# Editing a nanobody against a PaaI family thioesterase

The target is a PaaI family thioesterase from Alphaproteobacteria.

Target sequence: MTPVDTQAALTDHFAPWVLELNLSVVSIDGSHTSTRMPLVPRLMRFGGIVSGQALTAQADTTMILALAGYVGDFVPAATVTLDTQFLRPGTGSAILCRARIIRAGKSLVFARAELSAEDTGKIVATATATLALP

Starting nanobody: QVQLVESGGGLVQAGGSLRLSCAASGSISIIARMGWYRQAPGKERELVAAIFRKVDLTYYADSVKGRFTISRDNAKNTVYLQMNSLKPEDTAVYYCAAKRRFSNTLYWGQGTQVTVSS

The target site centres on a helix (Ala68 to Val71) and the following loop (Gly72 to Val75), flanked by Met1, Ile28 to Gly30, Ala104, Lys106, Leu133 and Pro134.

All structures and binding effects here are computed, not measured. Numbering is sequential along each chain and follows no antibody scheme. Edited residues belong to the binder, and those they touch to the target. Each step is compared with the parent, the best design so far.

## Lysine 54 to tyrosine, arginine 101 to isoleucine

Lys54 in CDR2 rests against Tyr70. Arg101 in CDR3 touches Gly72 and hydrogen-bonds to the Gly69 backbone. How would you characterise these edits' effect?

Prediction: Unfavourable; binding suffers greatly. No reliable pose emerges, so the cause is unclear.

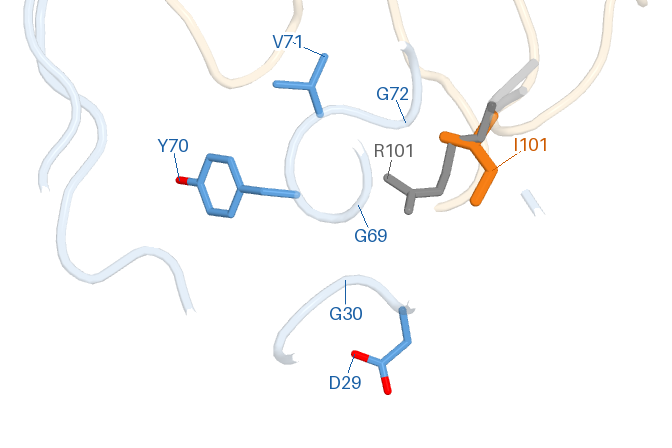
Arginine 101 to isoleucine, overlaid on the parent's pose near Gly69 and Gly72, with the old side chain gray, the new orange and target residues blue. Each close-up shows one of several predicted models, with close polar atoms joined by dashes; the description keeps to bonds found in a majority of the models.

## Alanine 32 to threonine, lysine 99 to histidine

Ala32 in CDR1 touches Gly72, and Lys99 in CDR3 forms a salt bridge with Asp73. Should I prioritize these edits?

Prediction: No, deprioritize them; binding falls. The pose is too uncertain to explain why.

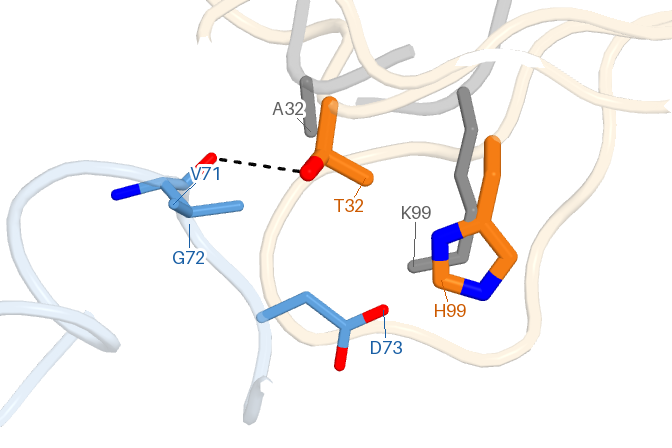
Alanine 32 to threonine and lysine 99 to histidine, near target Gly72 and Asp73.

## Lysine 54 to arginine, aspartate 56 to phenylalanine

In CDR2, Lys54 contacts Tyr70 and Asp56 contacts Lys106. Should these edits be avoided?

Prediction: No, they boost binding, and this becomes the parent. Arg54 keeps the Tyr70 contact and hydrogen-bonds to the Gly30 and Tyr70 backbones, while Phe56 lies against Gly105 and Lys106. Arginine's branched tip plausibly suits backbone carbonyls, though either edit could contribute.

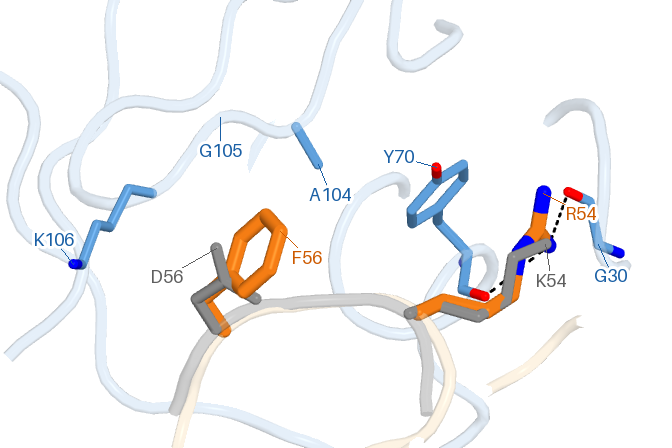
Lysine 54 to arginine and aspartate 56 to phenylalanine, near target Gly30, Tyr70 and Lys106.

## Alanine 32 to leucine, leucine 57 to aspartate

Ala32 touches Gly72, and Leu57 in CDR2 covers Val75 and Pro134. How would binding shift?

Prediction: It would likely weaken sharply. No dependable pose results. Crowding at Gly72 or a charge on a nonpolar patch could be responsible.

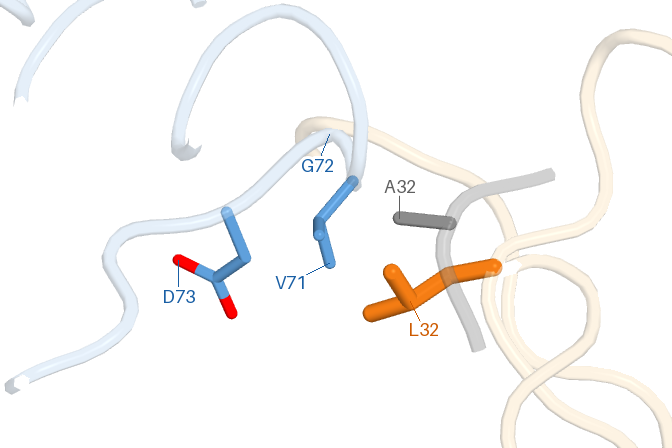
Alanine 32 to leucine, near target Val71, Gly72 and Asp73.

## Phenylalanine 56 to lysine, phenylalanine 102 to glutamine

Phe56 touches Gly105 and Lys106. Phe102 in CDR3 nestles among Met1, Ala68, Gly69, Gly72 and Asp73, with a main-chain hydrogen bond to Gly72. By your best estimate, do these edits strengthen, weaken or preserve binding?

Prediction: They weaken it greatly, by this estimate. Lys56 touches only the like-charged Lys106. Gln102 keeps Met1 and the Gly72 bond and hydrogen-bonds to the Met1 and Ile28 backbones, but loses the ring's broad packing. Either repulsion or lost packing may outweigh the new bonds.

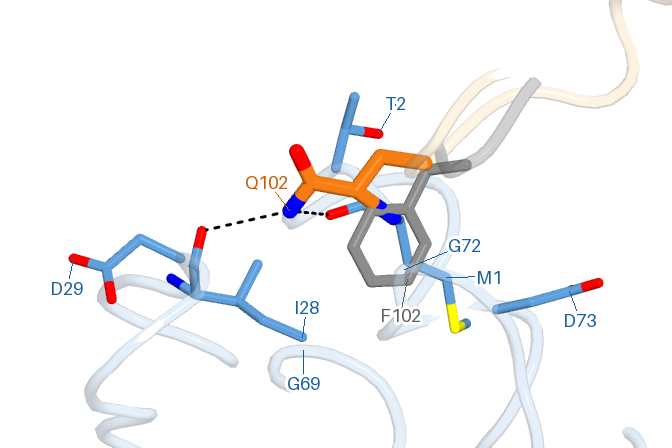
Phenylalanine 102 to glutamine, near target Met1, Ile28 and Gly72.

## Arginine 54 to aspartate

Arg54 hydrogen-bonds to the Gly30 and Tyr70 backbones. If we introduce this edit, should we expect improvement?

Prediction: No, expect a steep decline. No reliable pose is found, but aspartate is short and cannot donate hydrogen bonds to carbonyls, which probably matters here.

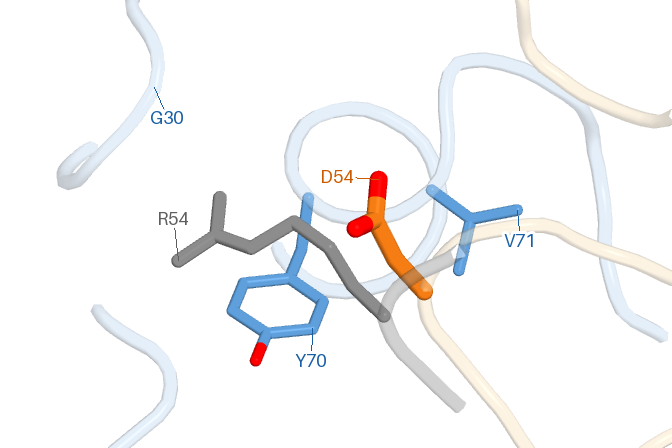
Arginine 54 to aspartate, near target Gly30 and Tyr70.

## Leucine 57 to glutamate, phenylalanine 102 to isoleucine

Leu57 covers Val75 and Pro134, while Phe102 lies between Met1 and the helix end. How would you characterise these edits' effect?

Prediction: Unfavourable; binding suffers badly. The binder cannot be placed confidently. The added charge and the missing ring are both suspects.

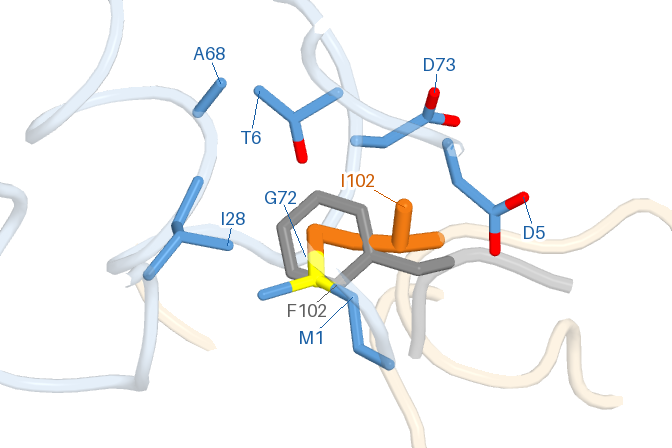
Phenylalanine 102 to isoleucine, near target Met1, Ala68 and Gly72.

## Arginine 54 to glycine, leucine 57 to aspartate

Arg54 bonds to Gly30 and Tyr70, and Leu57 meets Val75 and Pro134. Should I prioritize this pair?

Prediction: No, deprioritize it; binding falls steeply. The pose is unresolved, but glycine has no side chain for those bonds, and aspartate presumably suits nonpolar neighbours poorly.

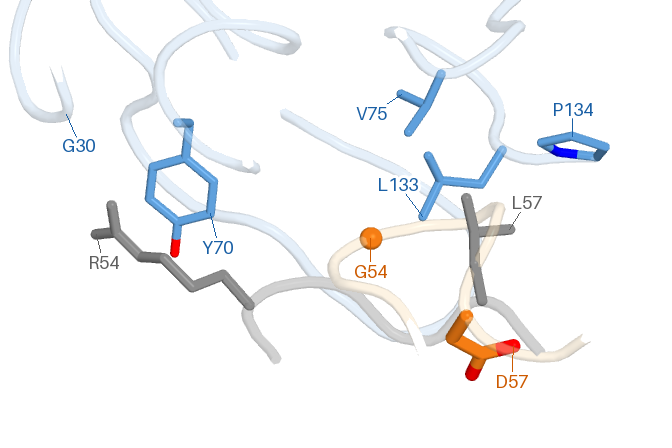
Arginine 54 to glycine and leucine 57 to aspartate, overlaid on the parent's pose near target Tyr70, Val75 and Pro134.

## Phenylalanine 52 to leucine, leucine 57 to tryptophan

Phe52 in CDR2 rests on Val71 and Val75, and Leu57 on Val75 and Pro134. Should these edits be avoided?

Prediction: Yes, binding drops. Leu52 keeps only Val71, Trp57 keeps only Pro134, and binder Phe56 loses Gly105. Both new residues are hydrophobic yet miss Val75, suggesting that shape matters too.

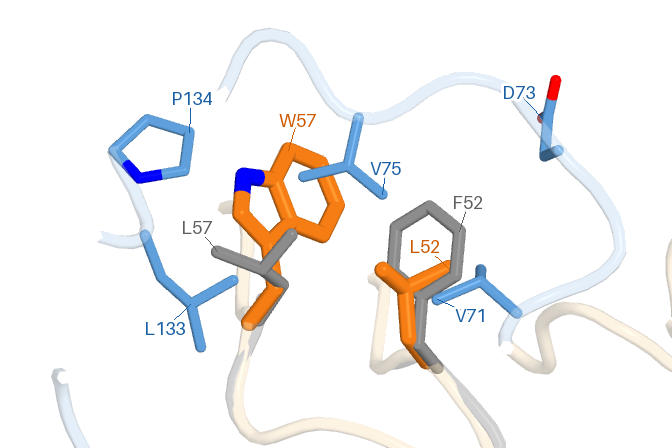
Phenylalanine 52 to leucine and leucine 57 to tryptophan, near target Val71, Val75 and Pro134.

## Phenylalanine 56 to histidine, lysine 99 to asparagine

Phe56 touches Gly105 and Lys106, and Lys99 pairs with Asp73. How would binding shift?

Prediction: It would probably not shift much, and the parent stays. His56 retains Lys106, while Asn99 makes no lasting contact. The salt bridge seems dispensable, unless histidine offsets its loss.

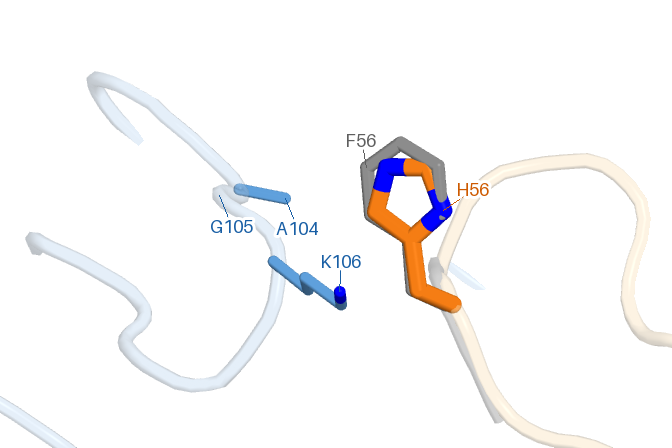
Phenylalanine 56 to histidine, near target Gly105 and Lys106.

## Lysine 99 to alanine, phenylalanine 102 to asparagine

Lys99 pairs with Asp73, and Phe102 spans Met1 and the helix end. Do you estimate that these edits strengthen, weaken or preserve binding?

Prediction: They weaken it, by this estimate. Ala99 has no steady partner, and binder Ala32 loses Gly72. Asn102 bonds to the Met1 and Gly72 backbones but packs against Met1 alone. Binder Arg101 gains bonds to the Tyr70 and Val71 backbones, apparently too little compensation.

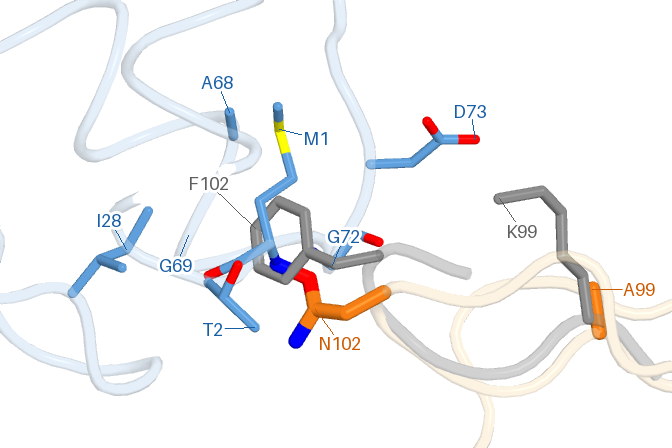
Lysine 99 to alanine and phenylalanine 102 to asparagine, near target Met1, Gly72 and Asp73.

## Leucine 57 to valine, arginine 101 to alanine

Leu57 covers Val75 and Pro134, while Arg101 bonds to Gly69 and touches Gly72. Should we expect these edits to improve the binder?

Prediction: No, expect a decline. Val57 trades Val75 for Leu133, Ala101 keeps only Gly72, and binder Phe56 loses Gly105. The shorter side chains may lack the necessary reach.

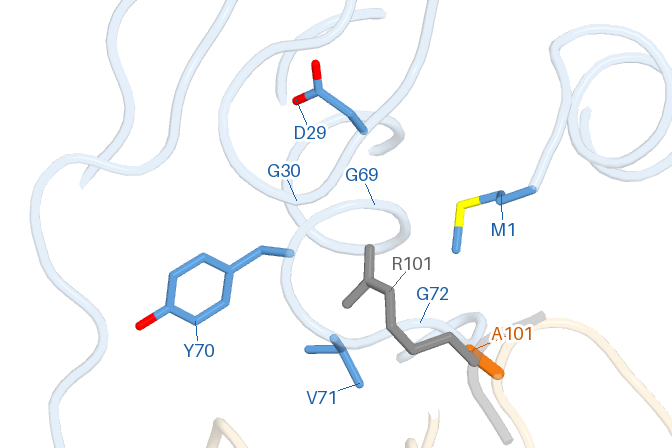
Arginine 101 to alanine, near target Gly69 and Gly72.

## Lysine 99 to valine, phenylalanine 102 to tyrosine

Lys99 pairs with Asp73, which Phe102 also touches, along with Met1 and the helix end. How would you characterise these edits' effect?

Prediction: Unfavourable; binding suffers greatly. Val99 makes no stable contact. Tyr102 gains a bond to the Gly69 backbone but leaves Ala68 and Asp73. Its hydroxyl may displace the ring, though the edits' effects cannot be separated.

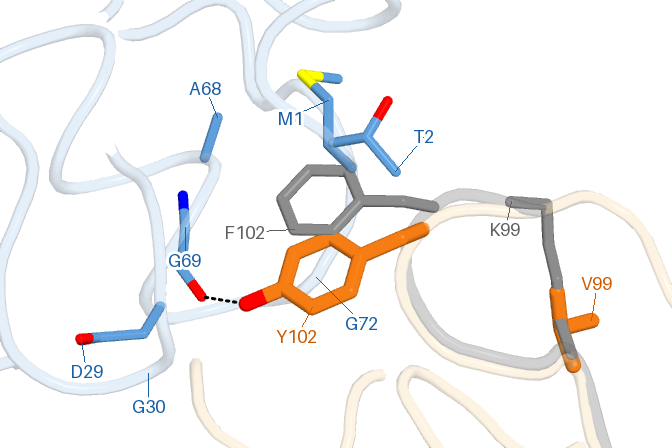
Lysine 99 to valine and phenylalanine 102 to tyrosine, with target Met1, Gly69 and Gly72.

## Phenylalanine 56 to aspartate, leucine 57 to isoleucine

Phe56 touches Gly105 and Lys106, and Leu57 covers Val75 and Pro134. Should I prioritize these edits?

Prediction: Yes, prioritize them; binding rises, and both carry forward. The restored Asp56 only grazes Lys106, while Ile57 adds Leu133 to Val75 and Pro134. Isoleucine's branching may fit this nonpolar patch better, although its contribution is not isolated.

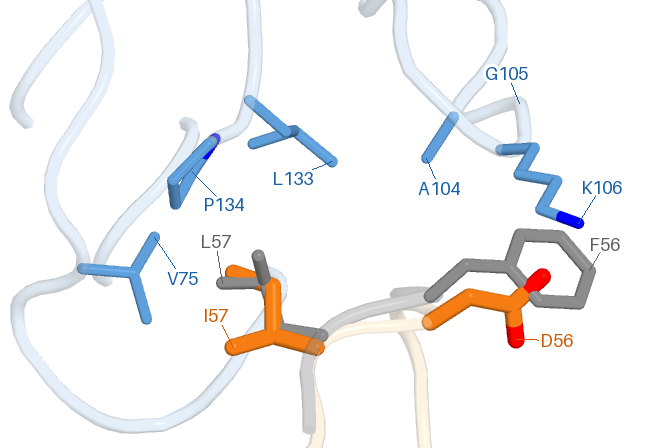
Phenylalanine 56 to aspartate and leucine 57 to isoleucine, near target Val75, Lys106, Leu133 and Pro134.

## Isoleucine 57 to aspartate, phenylalanine 102 to glutamine

Ile57 covers Val75, Leu133 and Pro134, and Phe102 now includes Phe74 among its contacts around the helix end. Should these edits be avoided?

Prediction: Yes, binding drops sharply. No trustworthy pose remains, plausibly because both hydrophobic anchors turn polar.

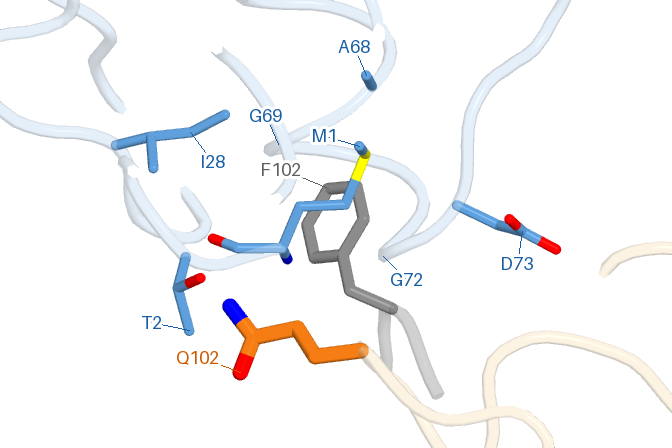
Phenylalanine 102 to glutamine, near target Met1, Ala68 and Gly72.

## Phenylalanine 52 to tyrosine

Phe52 rests on Val71 and Val75. How would binding shift if the binder took on this edit?

Prediction: It would probably strengthen, and this becomes the parent. Tyr52 keeps both valines, and also touches and hydrogen-bonds to Asp73. The hydroxyl likely helps by reaching a polar partner without sacrificing packing.

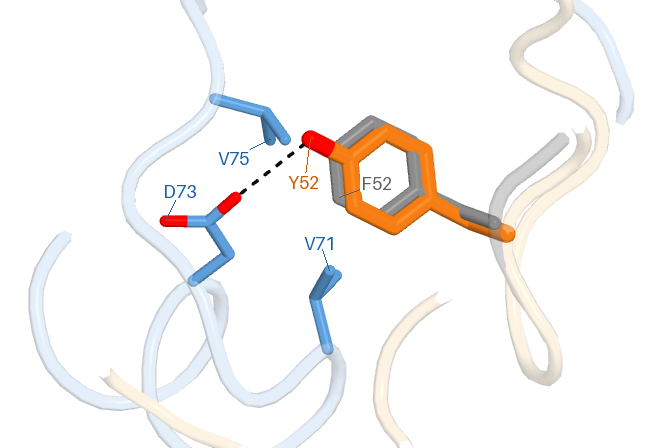
Phenylalanine 52 to tyrosine, near target Val71, Asp73 and Val75.

## Tyrosine 52 to glycine, valine 55 to isoleucine

Tyr52 engages Val71, Asp73 and Val75, while Val55 in CDR2 touches Tyr70 and Val71. By your best estimate, is binding strengthened, weakened or preserved?

Prediction: Greatly weakened, by this estimate. Gly52 has no steady contact, and Ile55 trades Tyr70 for Ala104 and Leu133. Binder Arg33 gains a salt bridge with Asp73, seemingly not enough to replace the lost packing.

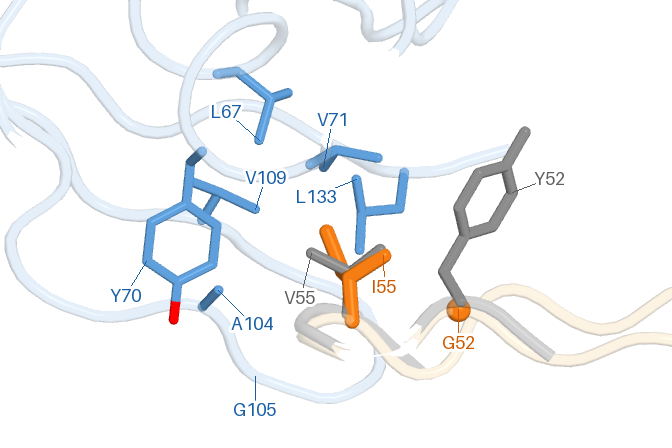
Tyrosine 52 to glycine and valine 55 to isoleucine, near target Val71, Ala104 and Leu133.

## Tyrosine 52 to phenylalanine, arginine 101 to histidine

Tyr52 hydrogen-bonds to Asp73, and Arg101 to the Gly69 backbone. If we introduce these edits, should we expect improvement?

Prediction: No, expect a large decline. Phe52 keeps both valines and His101 keeps Gly72, but both hydrogen bonds vanish, which probably explains the loss.

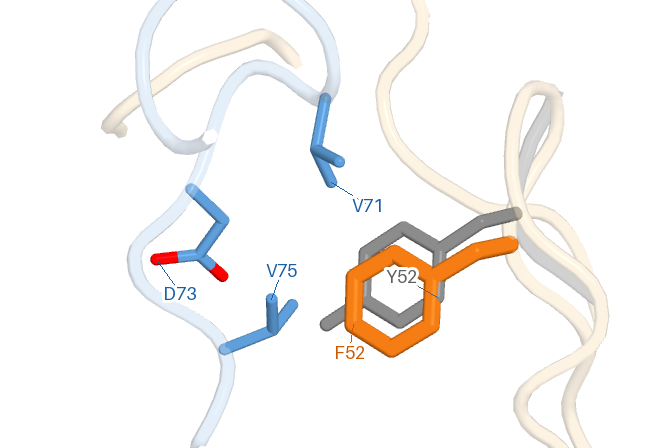
Tyrosine 52 to phenylalanine, near target Val71, Asp73 and Val75.

## What this target wants

The best design carries phenylalanine 52 to tyrosine, lysine 54 to arginine and leucine 57 to isoleucine. It is predicted to bind far better than the start, with moderate confidence in its modelled interface.

Final sequence: QVQLVESGGGLVQAGGSLRLSCAASGSISIIARMGWYRQAPGKERELVAAIYRRVDITYYADSVKGRFTISRDNAKNTVYLQMNSLKPEDTAVYYCAAKRRFSNTLYWGQGTQVTVSS

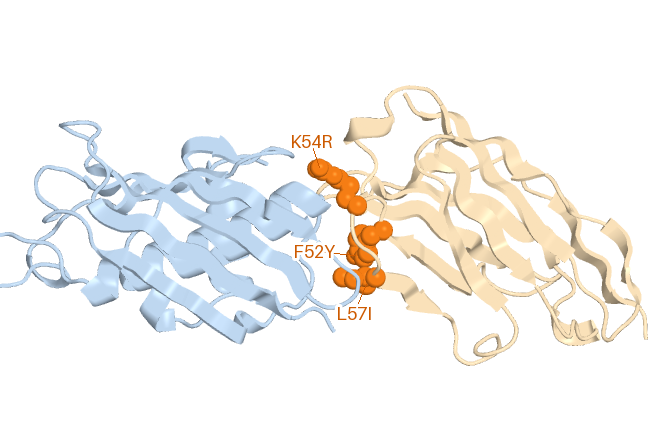
The final complex, with the target pale blue, the binder pale orange and side chains that differ from the start as orange spheres.

In the binder's CDR2, the predictions favour tyrosine at 52 for packing plus a hydrogen bond, arginine at 54 for reaching the target backbone, and a medium-sized aliphatic residue such as isoleucine at 57. In CDR3, they favour keeping the broadly packed ring of Phe102 and the long hydrogen-bond donor Arg101. Small Ala32 and nonpolar Val55 also seem worth retaining, while positions 56 and 99 look more tolerant.

Designs predicted to bind less well include those with acids at 54 or 57, tryptophan at 57, no ring at 52, larger residues at 32, or replacements at 101 or 102. Only positions 52 and 54 are edited alone, so the other preferences are inferences from paired edits.